# Fitting a minibinder to an LGFP repeat-containing protein

The site on this LGFP repeat-containing protein from Mycobacterium sp. poses a problem of mixed chemistry. Nonpolar side chains, which favor burial, lie among charged groups, amides and exposed backbone, which need water or a polar partner. A binder has to accommodate both kinds of surface.

Target sequence: MEGPILAKWETLTDEQKKDLGAPYDNQKPTADNTGVYQQYDGGVLIYKNGGPVYFVWGKIRDAWNDAQASQGKLGYPTTDETKEPDGSYKSTFDHGTITWKEGDEKATVTTS

Starting minibinder, 70 residues: MSENDRIYAAYMEWQIEQAMKDPAEARRFLRRNGGAVERFLKRLDEDPSPEARRERARLDRLLARLRRAQ

Modelled complex:
Amino acid sequence: MEGPILAKWETLTDEQKKDLGAPYDNQKPTADNTGVYQQYDGGVLIYKNGGPVYFVWGKIRDAWNDAQASQGKLGYPTTDETKEPDGSYKSTFDHGTITWKEGDEKATVTTS
Amino acid sequence: MSENDRIYAAYMEWQIEQAMKDPAEARRFLRRNGGAVERFLKRLDEDPSPEARRERARLDRLLARLRRAQ
Repeated sequence: MEGPILAKWETLTDEQKKDLGAPYDNQKPTADNTGVYQQYDGGVLIYKNGGPVYFVWGKIRDAWNDAQASQGKLGYPTTDETKEPDGSYKSTFDHGTITWKEGDEKATVTTS
Repeated sequence: MSENDRIYAAYMEWQIEQAMKDPAEARRFLRRNGGAVERFLKRLDEDPSPEARRERARLDRLLARLRRAQ
């Protein structure tokens, strides 16, 4: 019987699976036990208990990690990473957003 | 089978399927990943669950197909 993270991974496109790369380390609860995550070389699949699994990768994942990930000011992702009309990438979180435009050294965090 | 094993197996199966699309990729996979594959197959052999037996058989079939594709 597969868990939610594996089920989500199976829905990803080949391009998304390539972007995530290999899983590493064990699937773990978040520090406060309100969610569960699986690390991949290029990103993460994570869910808040009772909620959907979301995909966060690349520079946006780096910026989120720098902000202490699910335990920080932004909280959990509430969307998968999406490509915006202007070509940038965006992930939405409990308390803000992170955007990244290809070519930028760092993603931009906006709290709300 | 543990959830960690399921996640790793799913990735390995996907990776093998991608490698089968091109003979050069098939050869590269077999050359680079042989040790990791053997280690995982051994872990599945040590798991008595029916799920592990099914996964072992599926990986055997995929690997046989991959070897024919190189």

Every structure here is a computed model, and every gain, loss or tie is an estimate rather than a measurement.

The starting design meets the target through its first helix. Each variant makes one mutation in the baseline, meaning the best design so far, and is compared with it.

## Along the first helix

Is E17R, late in the binder's first helix, predicted to help or hurt the interaction with the target?

Result: It is predicted to help. Neither Glu17 nor Arg17 holds a steady contact with the target, so contacts do not explain the gain. Reversing the charge may suit the helix itself or the acidic groups of the target at a distance. E17R joins the baseline.

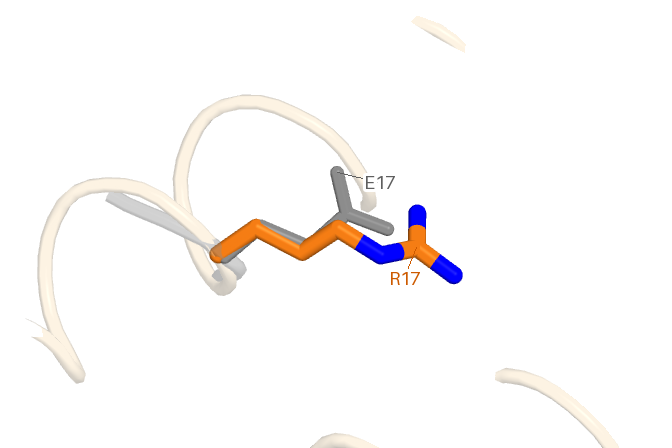
E17R, with no target residue near enough to draw; close-ups show the old side chain in gray, the new one in orange and target residues in blue. Each close-up shows one of several predicted models, with close polar atoms joined by dashes; the description keeps to bonds found in a majority of the models.

Does E3F, at the start of that helix, undermine the baseline's predicted binding?

Result: Yes, severely, and the baseline stands. The binder's Glu3 hydrogen-bonds to the backbone of the target's Gly3. With Phe3, the binder cannot be placed on the target with confidence. The ring has no polar group and may be too bulky here, but this variant cannot separate those explanations.

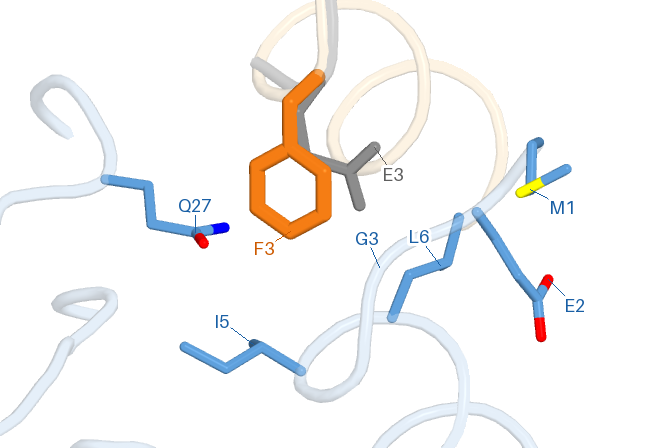
E3F laid onto the earlier design's pose, with target Met1, Glu2, Gly3, Ile5, Leu6 and Gln27.

Is Y11M, midway along the helix, expected to give the target a stronger partner than the baseline?

Result: No, a much weaker one in the prediction, so Tyr11 stays. The binder's tyrosine lies against the target's Trp9 and its Gly21, Ala22 and Pro23 loop, whereas the methionine variant yields no reliable binding position. A broad, flat ring probably covers this surface better than a narrow, flexible chain.

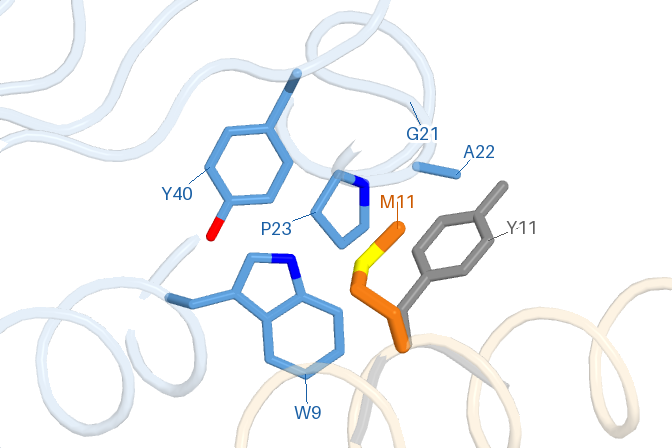
Y11M beside target Trp9, Gly21, Ala22, Pro23 and Tyr40.

Would Q15A, one turn farther along, help or hurt the modelled interaction?

Result: It helps, and is carried forward alongside E17R. Neither Gln15 nor Ala15 touches the target consistently. Elsewhere, the binder's Arg6 loses its hydrogen bond to the backbone of target Met1, so the contacts offer no reason for the gain. Alanine's strong preference for helices may steady the binding helix.

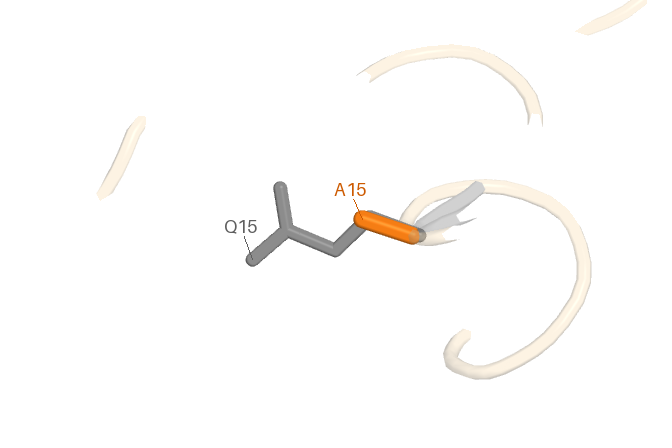
Q15A, with no target residue close enough to show.

## The loop and the two helices

Does D22S, in the loop after the binder's first helix, undermine the baseline's computed performance?

Result: No, it keeps pace, and the baseline retains Asp22. Neither side chain makes lasting contact with the target. Both are small and polar, and the negative charge seems to matter little here.

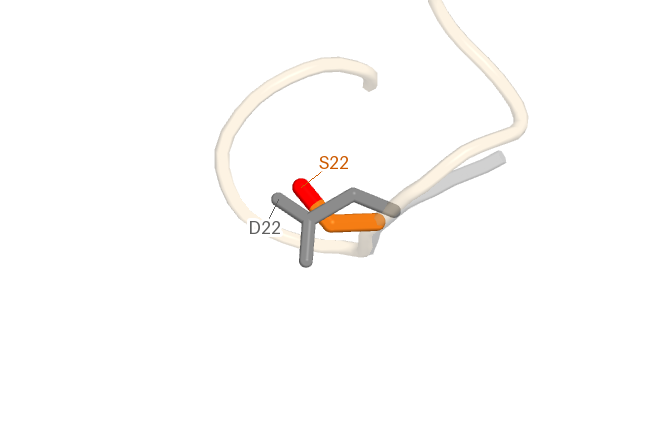
D22S, with no target residue within drawing range.

Does A10M, back in the first helix, make a stronger predicted partner for the target?

Result: No, a far weaker one, and it is dropped. The binder's Ala10 rests against the target's Trp9, while Met10 leaves the binder's placement uncertain. A methyl group probably fills the available room, so a longer chain would push the helix away despite being nonpolar too.

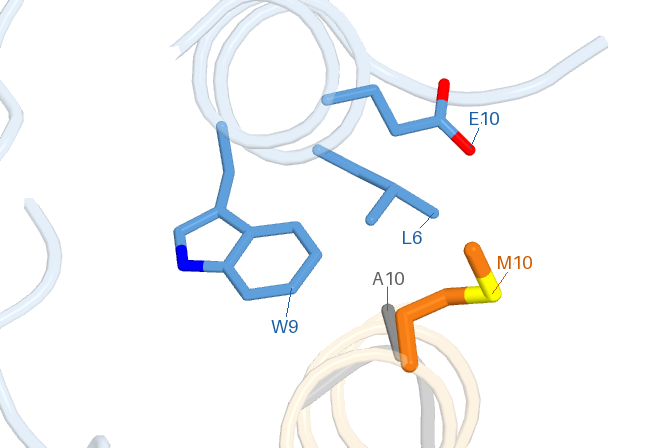
A10M beside target Leu6, Trp9 and Glu10.

Is A36E, in the binder's second helix, expected to help or hurt the interaction?

Result: It is expected to help, and the baseline now holds E17R, Q15A and A36E. Neither Ala36 nor Glu36 has a steady target contact, which leaves the gain unexplained at the interface. Glutamate might pair with basic residues in the arginine-rich binder and support its fold.

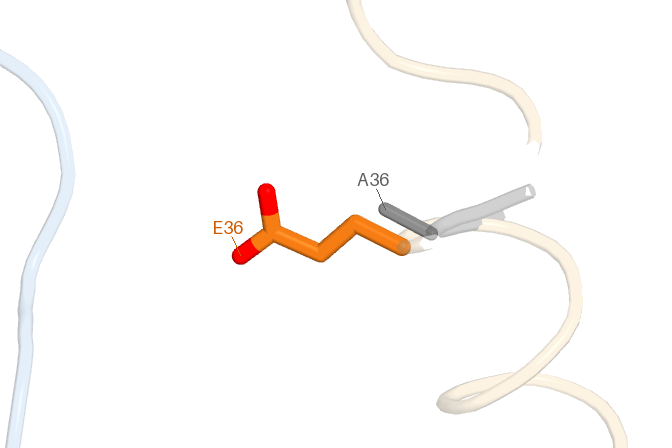
A36E, with no target residue nearby to display.

## Around the target's Leu6, Trp9 and Pro23

Does Y11M, made in this updated baseline, undermine predicted binding?

Result: Yes, heavily, and Tyr11 is kept. This time the model shows where the methionine sits. It still reaches the target's Trp9, Ala22 and Pro23 but misses Gly21, and the binder's Ile7 loses contact with Pro23. The ring therefore seems to cover the loop and also help seat its neighbor.

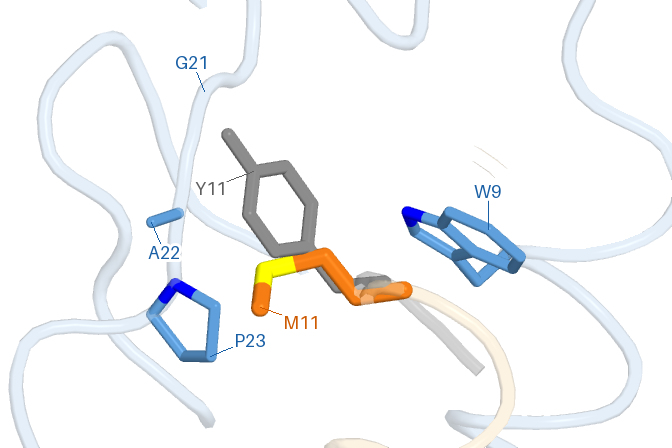
Y11M in the updated baseline, with target Trp9, Gly21, Ala22 and Pro23.

Would Y8E, also in the first helix, give the target a stronger partner in the model?

Result: No, a roughly equivalent one, so the baseline is unchanged. The binder's Tyr8 now leans on the target's Pro23, which Glu8 only grazes. This packing appears dispensable, perhaps because Ile7 and Tyr11 of the binder already cover that proline.

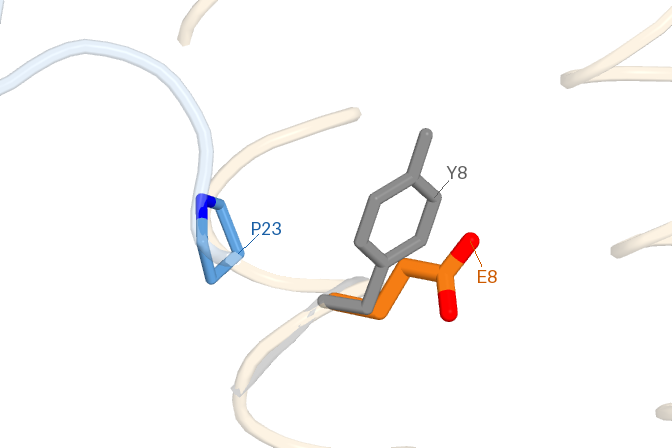
Y8E next to target Pro23.

Is R6D, near the start of the helix, predicted to help or hurt?

Result: It is predicted to hurt badly, and Arg6 stays. The arginine only brushes the target's Met1 and Leu6, and Asp6 brushes just Leu6. The binder's Glu3, however, loses both its packing against target Glu2 and its hydrogen bond to the Gly3 backbone. Replacing a positive charge with a negative one near these glutamates may unsettle this end of the interface.

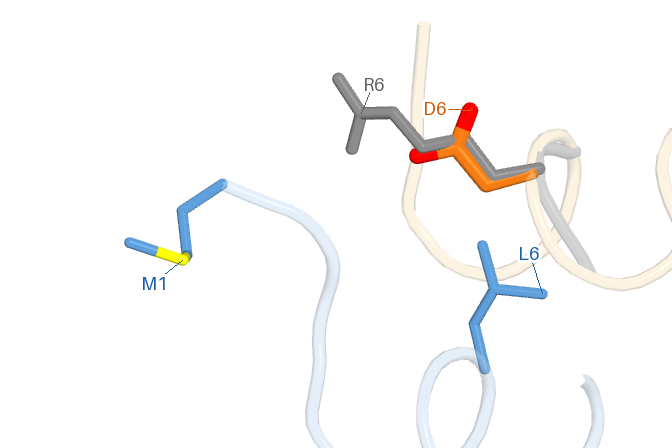
R6D beside target Met1 and Leu6.

Does W14H, later in the helix, undermine what the baseline does well in the model?

Result: Yes, by a wide margin, and it is set aside. The binder's Trp14 spreads over the target's Trp9, Asp14, Lys17 and Lys18 and hydrogen-bonds to Asp14. His14 keeps part of that packing but loses Lys18 and the hydrogen bond. The binder's Ile7 also parts from target Leu6, and its Tyr11 from target Trp9.

A new hydrogen bond from binder Gln18 to target Asp14 does not make up the difference. Tryptophan probably suits this mixed patch because it offers both an NH for the carboxylate and a wide face for the lysines' hydrocarbon stems.

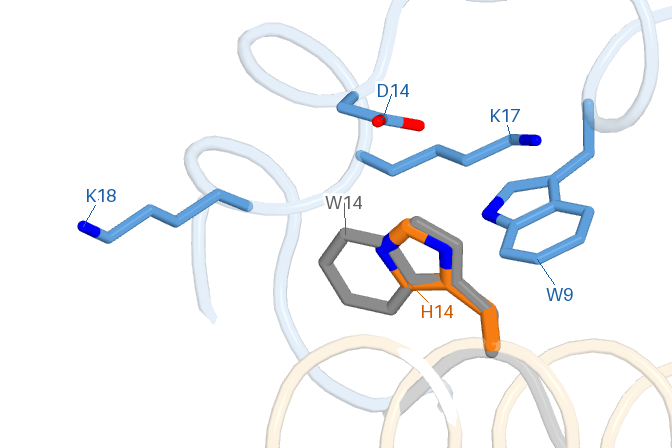
W14H among target Trp9, Asp14, Lys17 and Lys18.

## The two ends of the binding helix

Is R6I expected to offer the target a stronger partner than the baseline?

Result: No, a weaker one is predicted, though the loss is smaller than with aspartate. Ile6 skims the target's Leu6 and misses the Met1 that Arg6 brushes. The binder's Ile7 gains contact with target Ile5, while its Glu3 loses packing against target Glu2. Arg6 is retained. The order of positive, neutral, then negative suggests that charge matters here, although length and helix preference also differ.

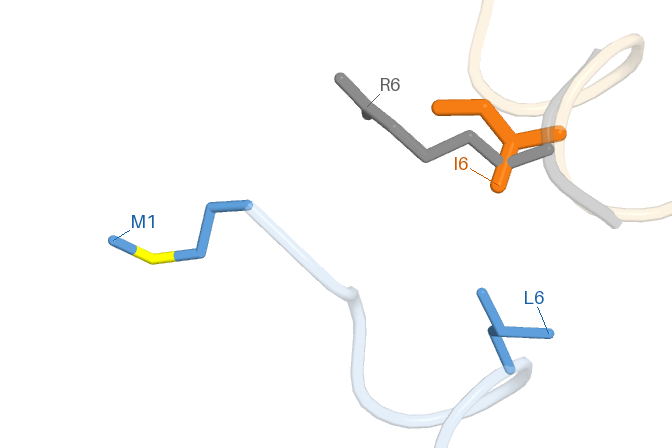
R6I beside target Met1 and Leu6.

Would K21H, at the far end of the helix, help or hurt predicted binding?

Result: Neither, really, and Lys21 remains. This binder lysine forms a salt bridge with the target's Asp14 in the starting design, but has only a faint contact with it in the baseline. His21 has no steady contact at all. There is apparently little left to lose.

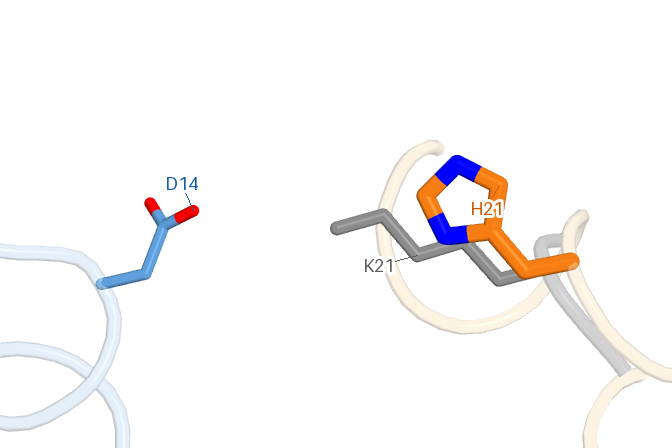
K21H near target Asp14.

Does E3F, made in the current baseline, undermine the modelled interaction?

Result: Yes, severely, so Glu3 stays. Phe3 now has a defined position against the target's Glu2, Leu6 and Gln27. It keeps the glutamate's packing on Glu2 but lacks its hydrogen bond to the Gly3 backbone. The wider contact evidently does not pay, perhaps because a rigid ring fits awkwardly at this partly polar edge.

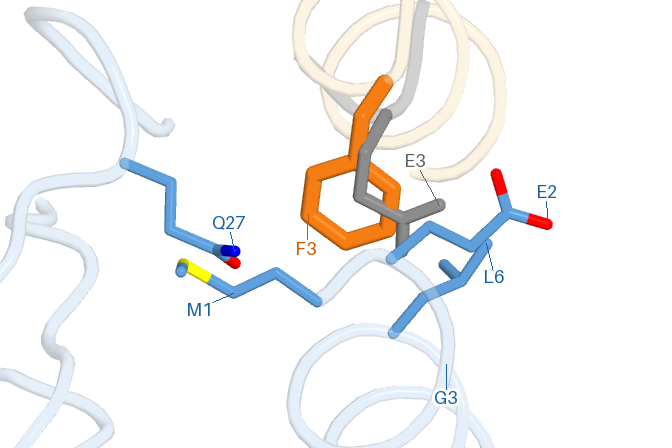
E3F in the current baseline, with target Met1, Glu2, Gly3, Leu6 and Gln27.

Does I7R, one turn in from there, give the target a stronger predicted partner?

Result: No, a far weaker one, and Ile7 is kept. The binder's isoleucine nestles against the target's Leu6, Pro23 and Gln38. Arg7 keeps Leu6 and Gln38, reaches Gln27 and hydrogen-bonds to both glutamines, but gives up Pro23. The binder's Glu3 also loses its contacts with target Glu2 and Gly3. The new hydrogen bonds probably cannot repay the cost of putting a long, charged chain where a compact nonpolar one fits.

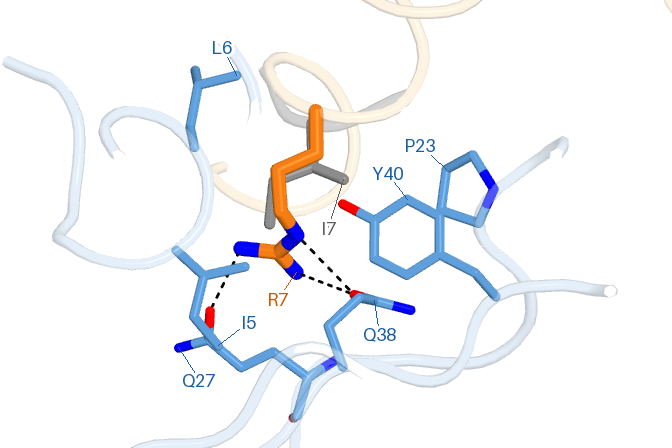
I7R among target Ile5, Leu6, Pro23, Gln27, Gln38 and Tyr40.

Is E3I predicted to help or hurt the interaction with the target?

Result: Neither, really, and the baseline keeps Glu3. Ile3 trades the contacts with target Glu2 and Gly3 for packing against Leu6, while the binder's Ile7 gains contact with target Gln27. The backbone hydrogen bond is thus replaceable, which points to size or shape as phenylalanine's problem. It also suggests that lost Glu3 contacts alone do not explain the setbacks at positions 6 and 7.

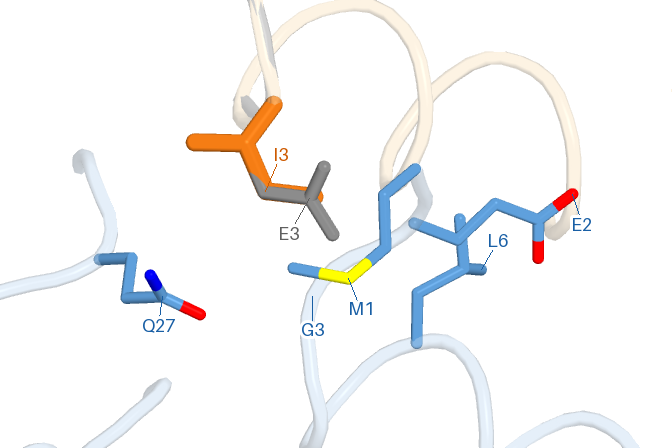
E3I beside target Met1, Glu2, Gly3, Leu6 and Gln27.

## The whole interface

The best design overall carries Q15A, E17R and A36E. It is predicted to be far better than the start, with a confidently modelled interface, although none of these mutations makes steady contact with the target.

Final sequence: MSENDRIYAAYMEWAIRQAMKDPAEARRFLRRNGGEVERFLKRLDEDPSPEARRERARLDRLLARLRRAQ

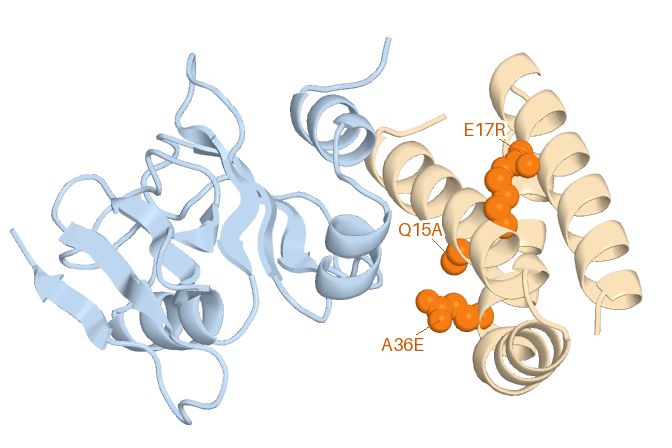
The final complex, with the target in pale blue, the binder in pale orange and the side chains that differ from the start as orange spheres.

The predictions favor a helix whose positions 7, 10, 11 and 14 carry the interface. That means a compact nonpolar Ile7 against the target's Leu6 and Pro23, and a small Ala10 against its Trp9. It also means a broad Tyr11 ring over the target's Gly21 to Pro23 loop, and a large Trp14 that spans its Lys17 and Lys18 while hydrogen-bonding to Asp14. The binder's Asn4 hydrogen-bonds to target Asn26 and the Gln27 backbone, though no variant tests its importance.

At the edges, the models prefer arginine at binder position 6, accept glutamate or isoleucine at 3, and tolerate the changes tried at 8, 21 and 22. The gains come from Ala15, Arg17 and Glu36, outside the contact surface. The predictions argue against a bulky ring at 3, an acidic or nonpolar replacement at 6, a long charged chain at 7, extra bulk at 10, and smaller substitutes for the aromatic rings at 11 and 14.